Side-chain swaps in a nanobody against a heme-binding protein

The target is a heme-binding protein from Lactobacillaceae: MTKYVQNRQDITLVLASQMISYGIKQATANNVQVSISVINMSGKLKAFVQMDDAAPVSVQVAIDKATSAVLLQDDSGVFESFVNDGQPAMMTTPGVLPLRGGVPIRINNSIIGAVGVSGSTSEGDLALSRSIAIYANKLIEDNQ

The starting nanobody, numbered sequentially along its chain, is: EVQLVESGGGLVQAGGSLRLSCVASGIDIKNHIMAWYRQPPGNERDWVATIVEEDAEYADSVKGRFTVSRDNAKNTLYLQMNSLEPEDTATYYCWDLANKIWGQGTLVTVSS

All structures and binding changes here are computed predictions, not measurements.

Trial 1 makes two swaps in the nanobody, H32→Y in CDR1 and E57→D in CDR2. Predicted affinity rises sharply. The histidine only grazes target N30, and the tyrosine adds an equally light touch on target A29. Aspartate is one carbon shorter than glutamate but keeps the salt bridge to target R130 and the contact with target I134. Elsewhere, binder V52 gains contact with target I134, while binder I33 eases away from target A127. These modest changes do not explain so large a gain. Both swaps enter the baseline, the best design so far.

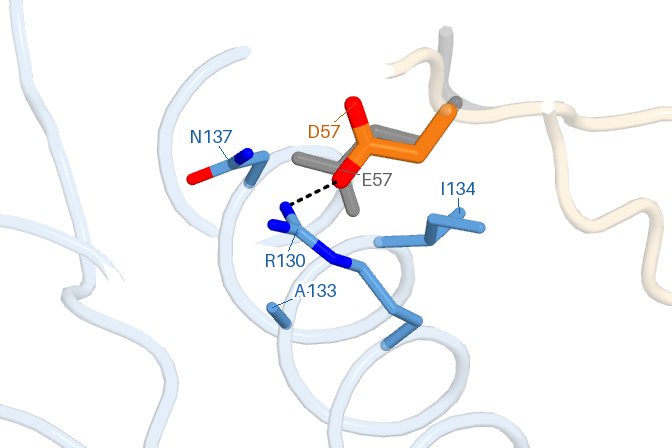
E57→D beside target R130 and I134, with the old side chain gray, the new one orange and target residues blue. The close-ups each come from a single predicted structure, whose polar contacts are dashed; the text follows the consensus of the predictions, so the two can differ.

Trial 2 pairs I29→L in CDR1 with A98→K in CDR3, and the predicted effect is positive. Position 29 has no lasting contact with the target in either form. Lysine at 98 rests against target N30, as alanine does. Around it, binder L97 picks up target A127, and binder I33 loses its backbone hydrogen bond to target N30. The benefit may come from the loops settling differently. Both swaps are carried forward.

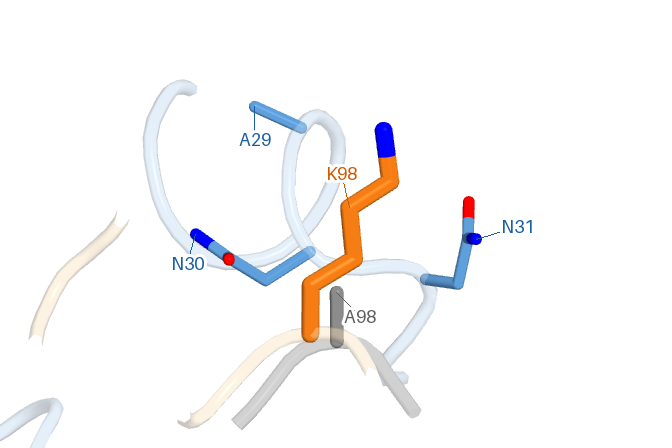
A98→K beside target A29, N30 and N31.

Trial 3 tries I33→T in CDR1 and L97→A in CDR3. Predicted affinity falls. Position 33 meets the target only lightly before and after. Leucine at 97, however, covers target N30, G124, A127 and L128, whereas alanine just brushes N30 and A127. Small residues such as glycine and alanine leave room on a helix for a partner's side chain, and leaving that room empty probably costs packing. The baseline stands.

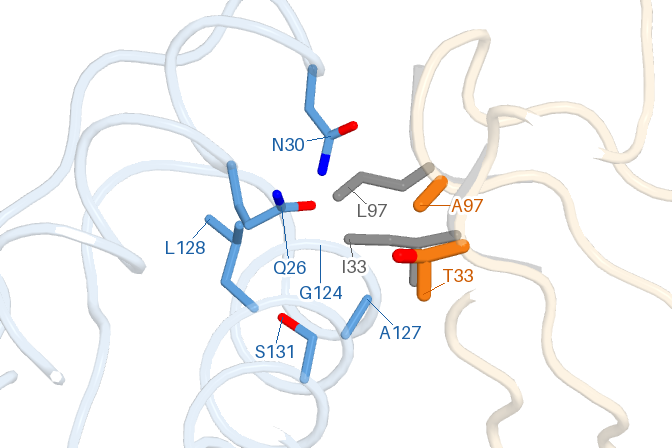
L97→A and I33→T near target Q26, N30, G124, A127 and L128.

Trial 4 combines I33→L, D57→I, L97→F and K100→R across all three CDRs. The predicted effect is strongly negative. The variant cannot be placed reliably on the target, so its contacts are unknown. Isoleucine cannot replace the salt bridge between binder D57 and target R130, which makes that swap a reasonable suspect, though it is not tested alone. None of the four is kept.

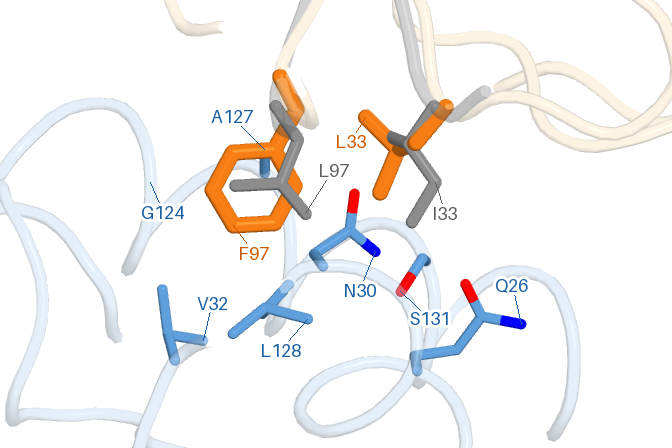
L97→F and I33→L with target N30, V32, A127 and S131.

Trial 5 introduces T50→I and E53→D in CDR2, with L97→F and K100→F in CDR3. Predicted affinity falls. Isoleucine at 50 keeps target R130 and adds A127, phenylalanine at 97 extends to target V32, and phenylalanine at 100 lies against target V32, T121 and G124. On the other side of the balance, position 53 loses a faint contact with target K138, and binder D57 sits less closely against target R130. Added hydrophobic contact is evidently no guarantee of a gain. The baseline is unchanged.

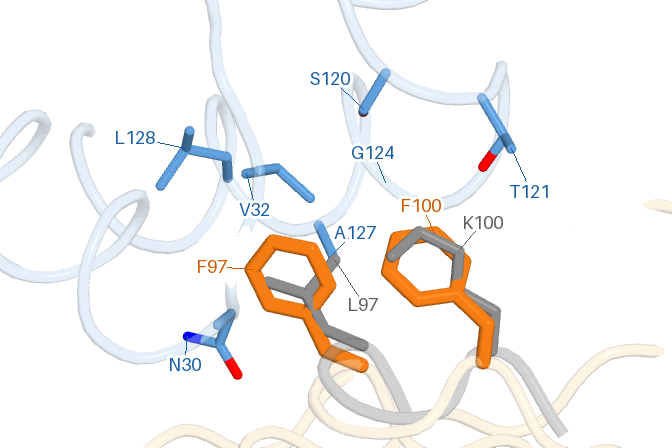
L97→F and K100→F near target V32, T121, G124 and L128.

Trial 6 changes two CDR2 neighbors, V52→L and E53→L, and predicted affinity falls steeply. Leucine at 52 retains target S131 and reaches Y22, while leucine at 53 has no stable partner. Removing a negative charge near target K138 and leaving an oily side chain unpaired may both hurt, as may the extra bulk at 52. Both swaps are dropped.

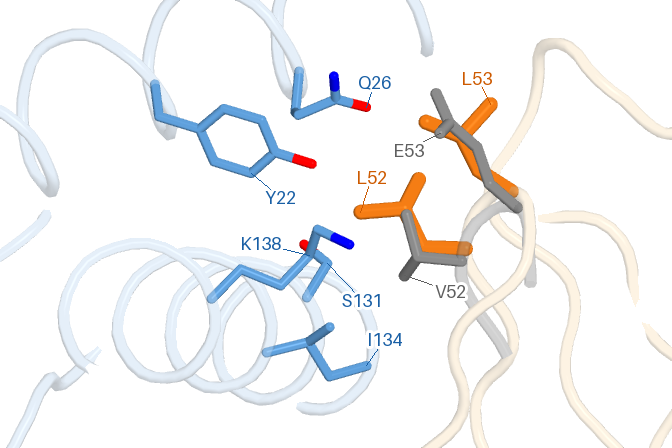
V52→L and E53→L near target Y22, S131 and K138.

Trial 7 makes N31→G in the binder's CDR1 and K98→A in its CDR3. The predicted effect is negative. Glycine brings position 31 into slight contact with target N30, which position 98 still touches as alanine. Binder I33 recovers its backbone hydrogen bond to target N30, and binder L97 loses target A127. This reverses part of trial 2, suggesting that position 98 influences how nearby residues sit, although the glycine's flexibility could also matter. The baseline stays.

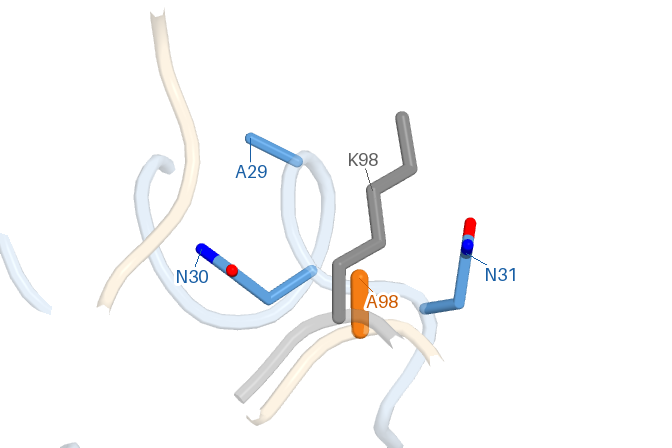
K98→A beside target A29, N30 and N31.

Trial 8 puts D28→T in CDR1 together with K98→A, N99→S and K100→Q in CDR3. Predicted affinity is essentially unchanged. Positions 28 and 99 remain without stable contacts. Glutamine at 100 forms hydrogen bonds to target S120 and T121, which lysine only skims, while binder L97 again loses target A127. The new bonds may offset a cost of alanine at 98. These swaps are not adopted.

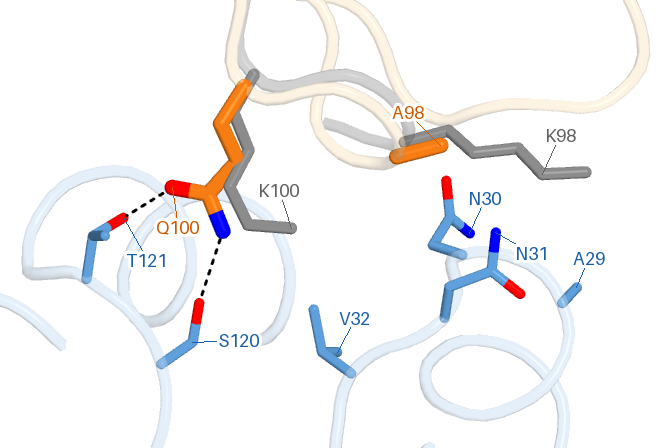
K100→Q and K98→A near target N30, S120 and T121.

Trial 9 brings I33→N in CDR1, D55→G and A56→L in CDR2, and L97→F in CDR3. Predicted affinity rises. Asparagine replaces isoleucine's loose contacts with a hydrogen bond to the backbone of target A127. Phenylalanine covers the same patch as leucine and adds target V32. Glycine at 55 gives up a salt bridge to target K138, but neighboring binder E54 gains a hydrogen bond to target Y22. Position 56 still only grazes target I134. Since L97→F also appears in trials 4 and 5, any benefit from the ring can apparently be outweighed by its companions. All four swaps join the baseline.

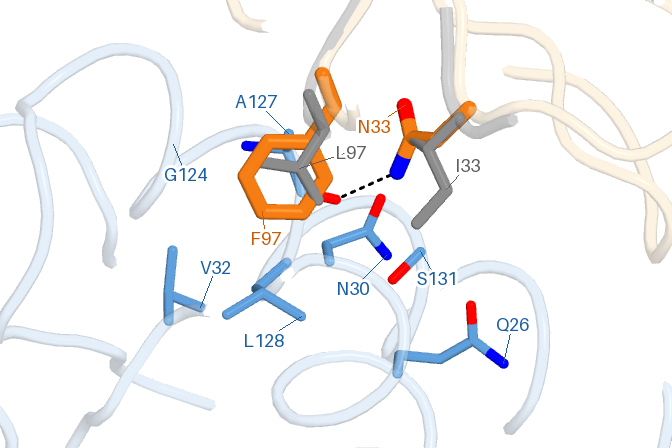
L97→F and I33→N near target N30, V32, G124, A127 and L128.

Trial 10 tests N33→H, V52→L, E54→Q and F97→I, spread over the three CDRs. The result is a large fall in predicted affinity. No trustworthy binding arrangement emerges, so only the old contacts offer clues. The swaps alter the residues that hydrogen-bond to target A127 and Y22, remove the ring beside target V32 and enlarge the valine against target I134. Any of these could contribute, and the baseline is retained.

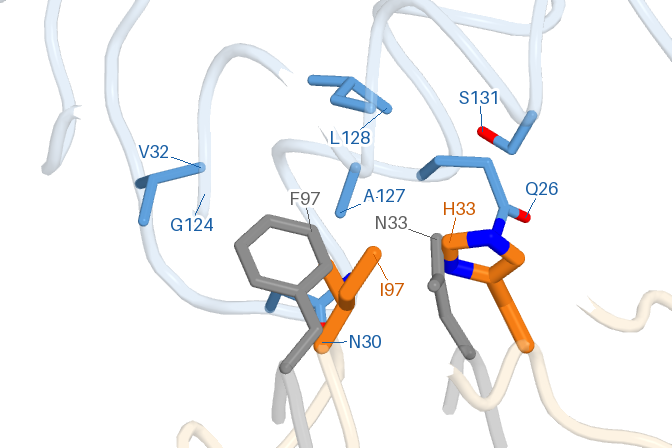
F97→I and N33→H with target N30, V32, A127 and L128.

Trial 11 makes G55→R and L56→Y in CDR2, with a strongly negative predicted effect. Both old residues lie lightly against target I134, and the variant's placement is too uncertain to give new contacts. Glycine may permit a turn that arginine strains, arginine may be repelled by target K138, or tyrosine may crowd the loop. Even positions with little direct contact can matter greatly. Neither swap is kept.

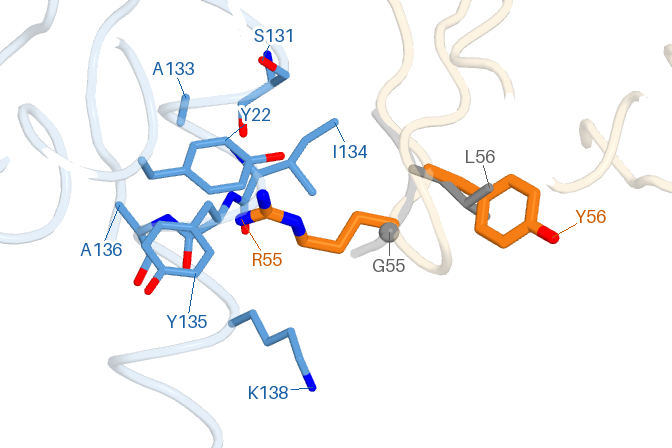
G55→R and L56→Y laid onto the baseline's pose, near target Y22, I134 and K138.

Trial 12 combines N33→I in CDR1, T50→E and L56→F in CDR2, and W95→K in CDR3. Predicted affinity falls a long way. Tryptophan at 95 spans target E123, G124 and A127, but lysine hardly reaches E123, and the nanobody shifts on the target. Binder I33 and E50 form hydrogen bonds to target N30 and S131 respectively, position 56 stays peripheral, and framework W47 loses target L126. A flexible, charged chain is probably a poor substitute for a broad ring on this helix. The baseline holds.

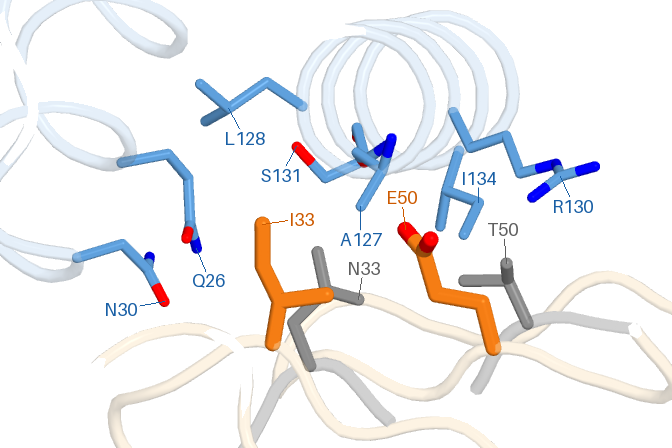
N33→I and T50→E near target N30, A127, R130 and S131.

Trial 13 changes CDR3 through F97→M and K100→Y. The predicted effect is large and negative. Of the patch that phenylalanine covers, methionine keeps only target A127. Tyrosine at 100 bonds to target S120 and lies along T121 and G124, in place of lysine's hydrogen bond to the backbone of target N30. Binder N33 and K98 also lose their hydrogen bonds to target A127 and N30, so these contacts appear to depend on one another. The swaps are discarded.

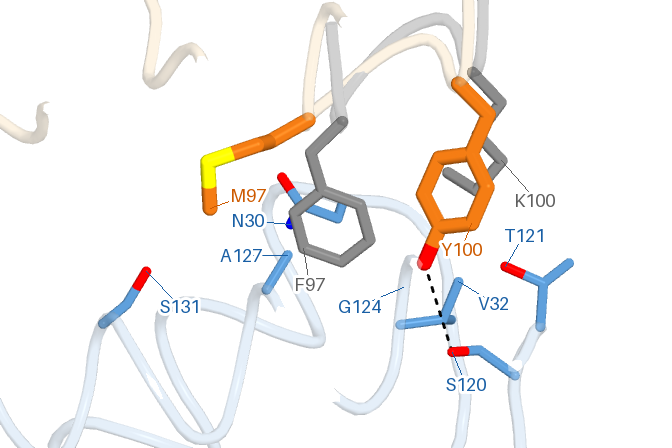
F97→M and K100→Y near target N30, V32, S120, T121 and A127.

Trial 14 alters CDR2 with T50→D, V52→W, E54→D and D57→P. Predicted affinity falls sharply. Proline removes the salt bridge from position 57, although binder D50 and D54 form new ones to target R130 and K138. Where valine meets target I134, tryptophan reaches target Q26, N30, A127, L128 and S131. The nanobody moves, separating framework Y37 and E44 from target E123 and N84. The new salt bridges seemingly cannot make up for this rearrangement, and the baseline remains.

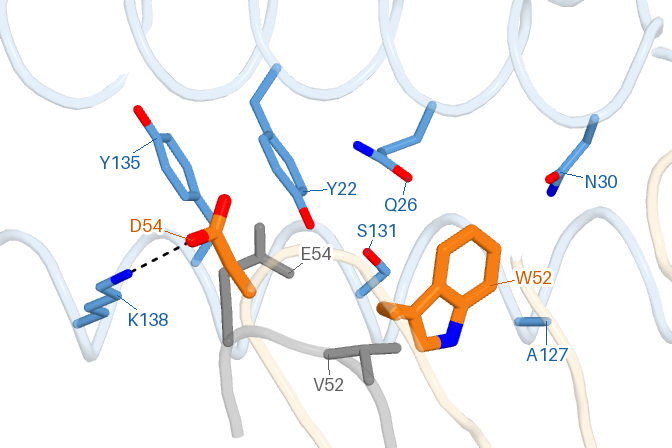
E54→D and V52→W near target Y22, Q26, S131, Y135 and K138.

Trial 15 pairs E54→Q in CDR2 with F97→P in CDR3, and the predicted effect is negative. Glutamine keeps the hydrogen bond to target Y22 and adds contact with Y135, but offers no charge to complement target K138. Proline touches only target A127, and the hydrogen bonds from binder N33 and K98 disappear, as in trial 13. That repetition suggests that the ring at 97 helps hold them in place. Neither swap is kept.

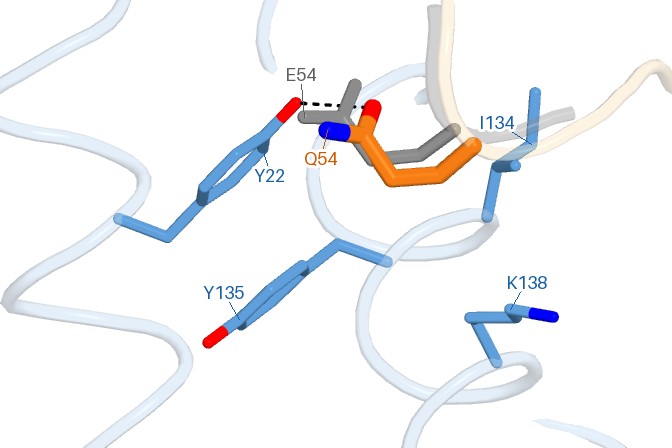
E54→Q beside target Y22, I134, Y135 and K138.

The best design overall comes from trial 9, with predicted affinity far above the start and a confidently modelled interface. It carries I29→L, H32→Y, I33→N, D55→G, A56→L, E57→D, L97→F and A98→K: EVQLVESGGGLVQAGGSLRLSCVASGIDLKNYNMAWYRQPPGNERDWVATIVEEGLDYADSVKGRFTVSRDNAKNTLYLQMNSLEPEDTATYYCWDFKNKIWGQGTLVTVSS

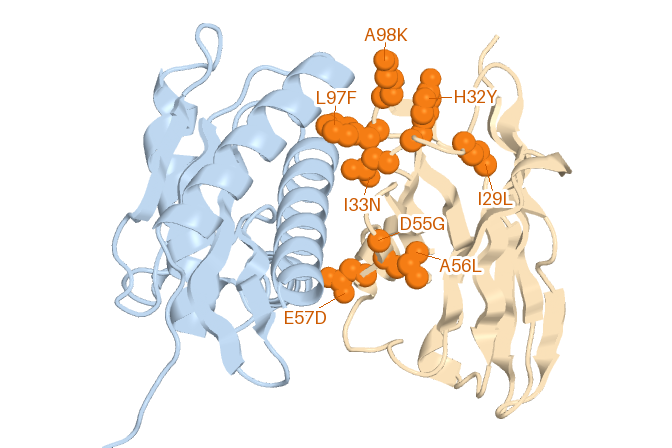
The final complex, with the target pale blue, the binder pale orange and side chains that differ from the start as orange spheres.

Against this target, the predictions favor broad hydrophobic side chains over the helix surface around G124 and A127, supplied by binder W95 and F97. They favor hydrogen bonds alongside that patch, from binder N33 to the backbone of target A127 and from binder K98 and K100 to target N30. In CDR2, they favor an acidic residue at 57 facing target R130, a polar partner at 54 for target Y22, and compact residues at 50, 52 and 55. Framework Y37, W47 and W102 add aromatic contacts with target E123, L126 and R130, though they are never varied.

The predictions disfavor small residues at 97, lysine at 95, loss of the acid at 57 and extra bulk at 52 or 55. Because every trial combines swaps, these preferences are inferences. Their common thread is that new contacts seldom raise predicted affinity when the packing at 95 and 97 or the pairing with target R130 is weakened.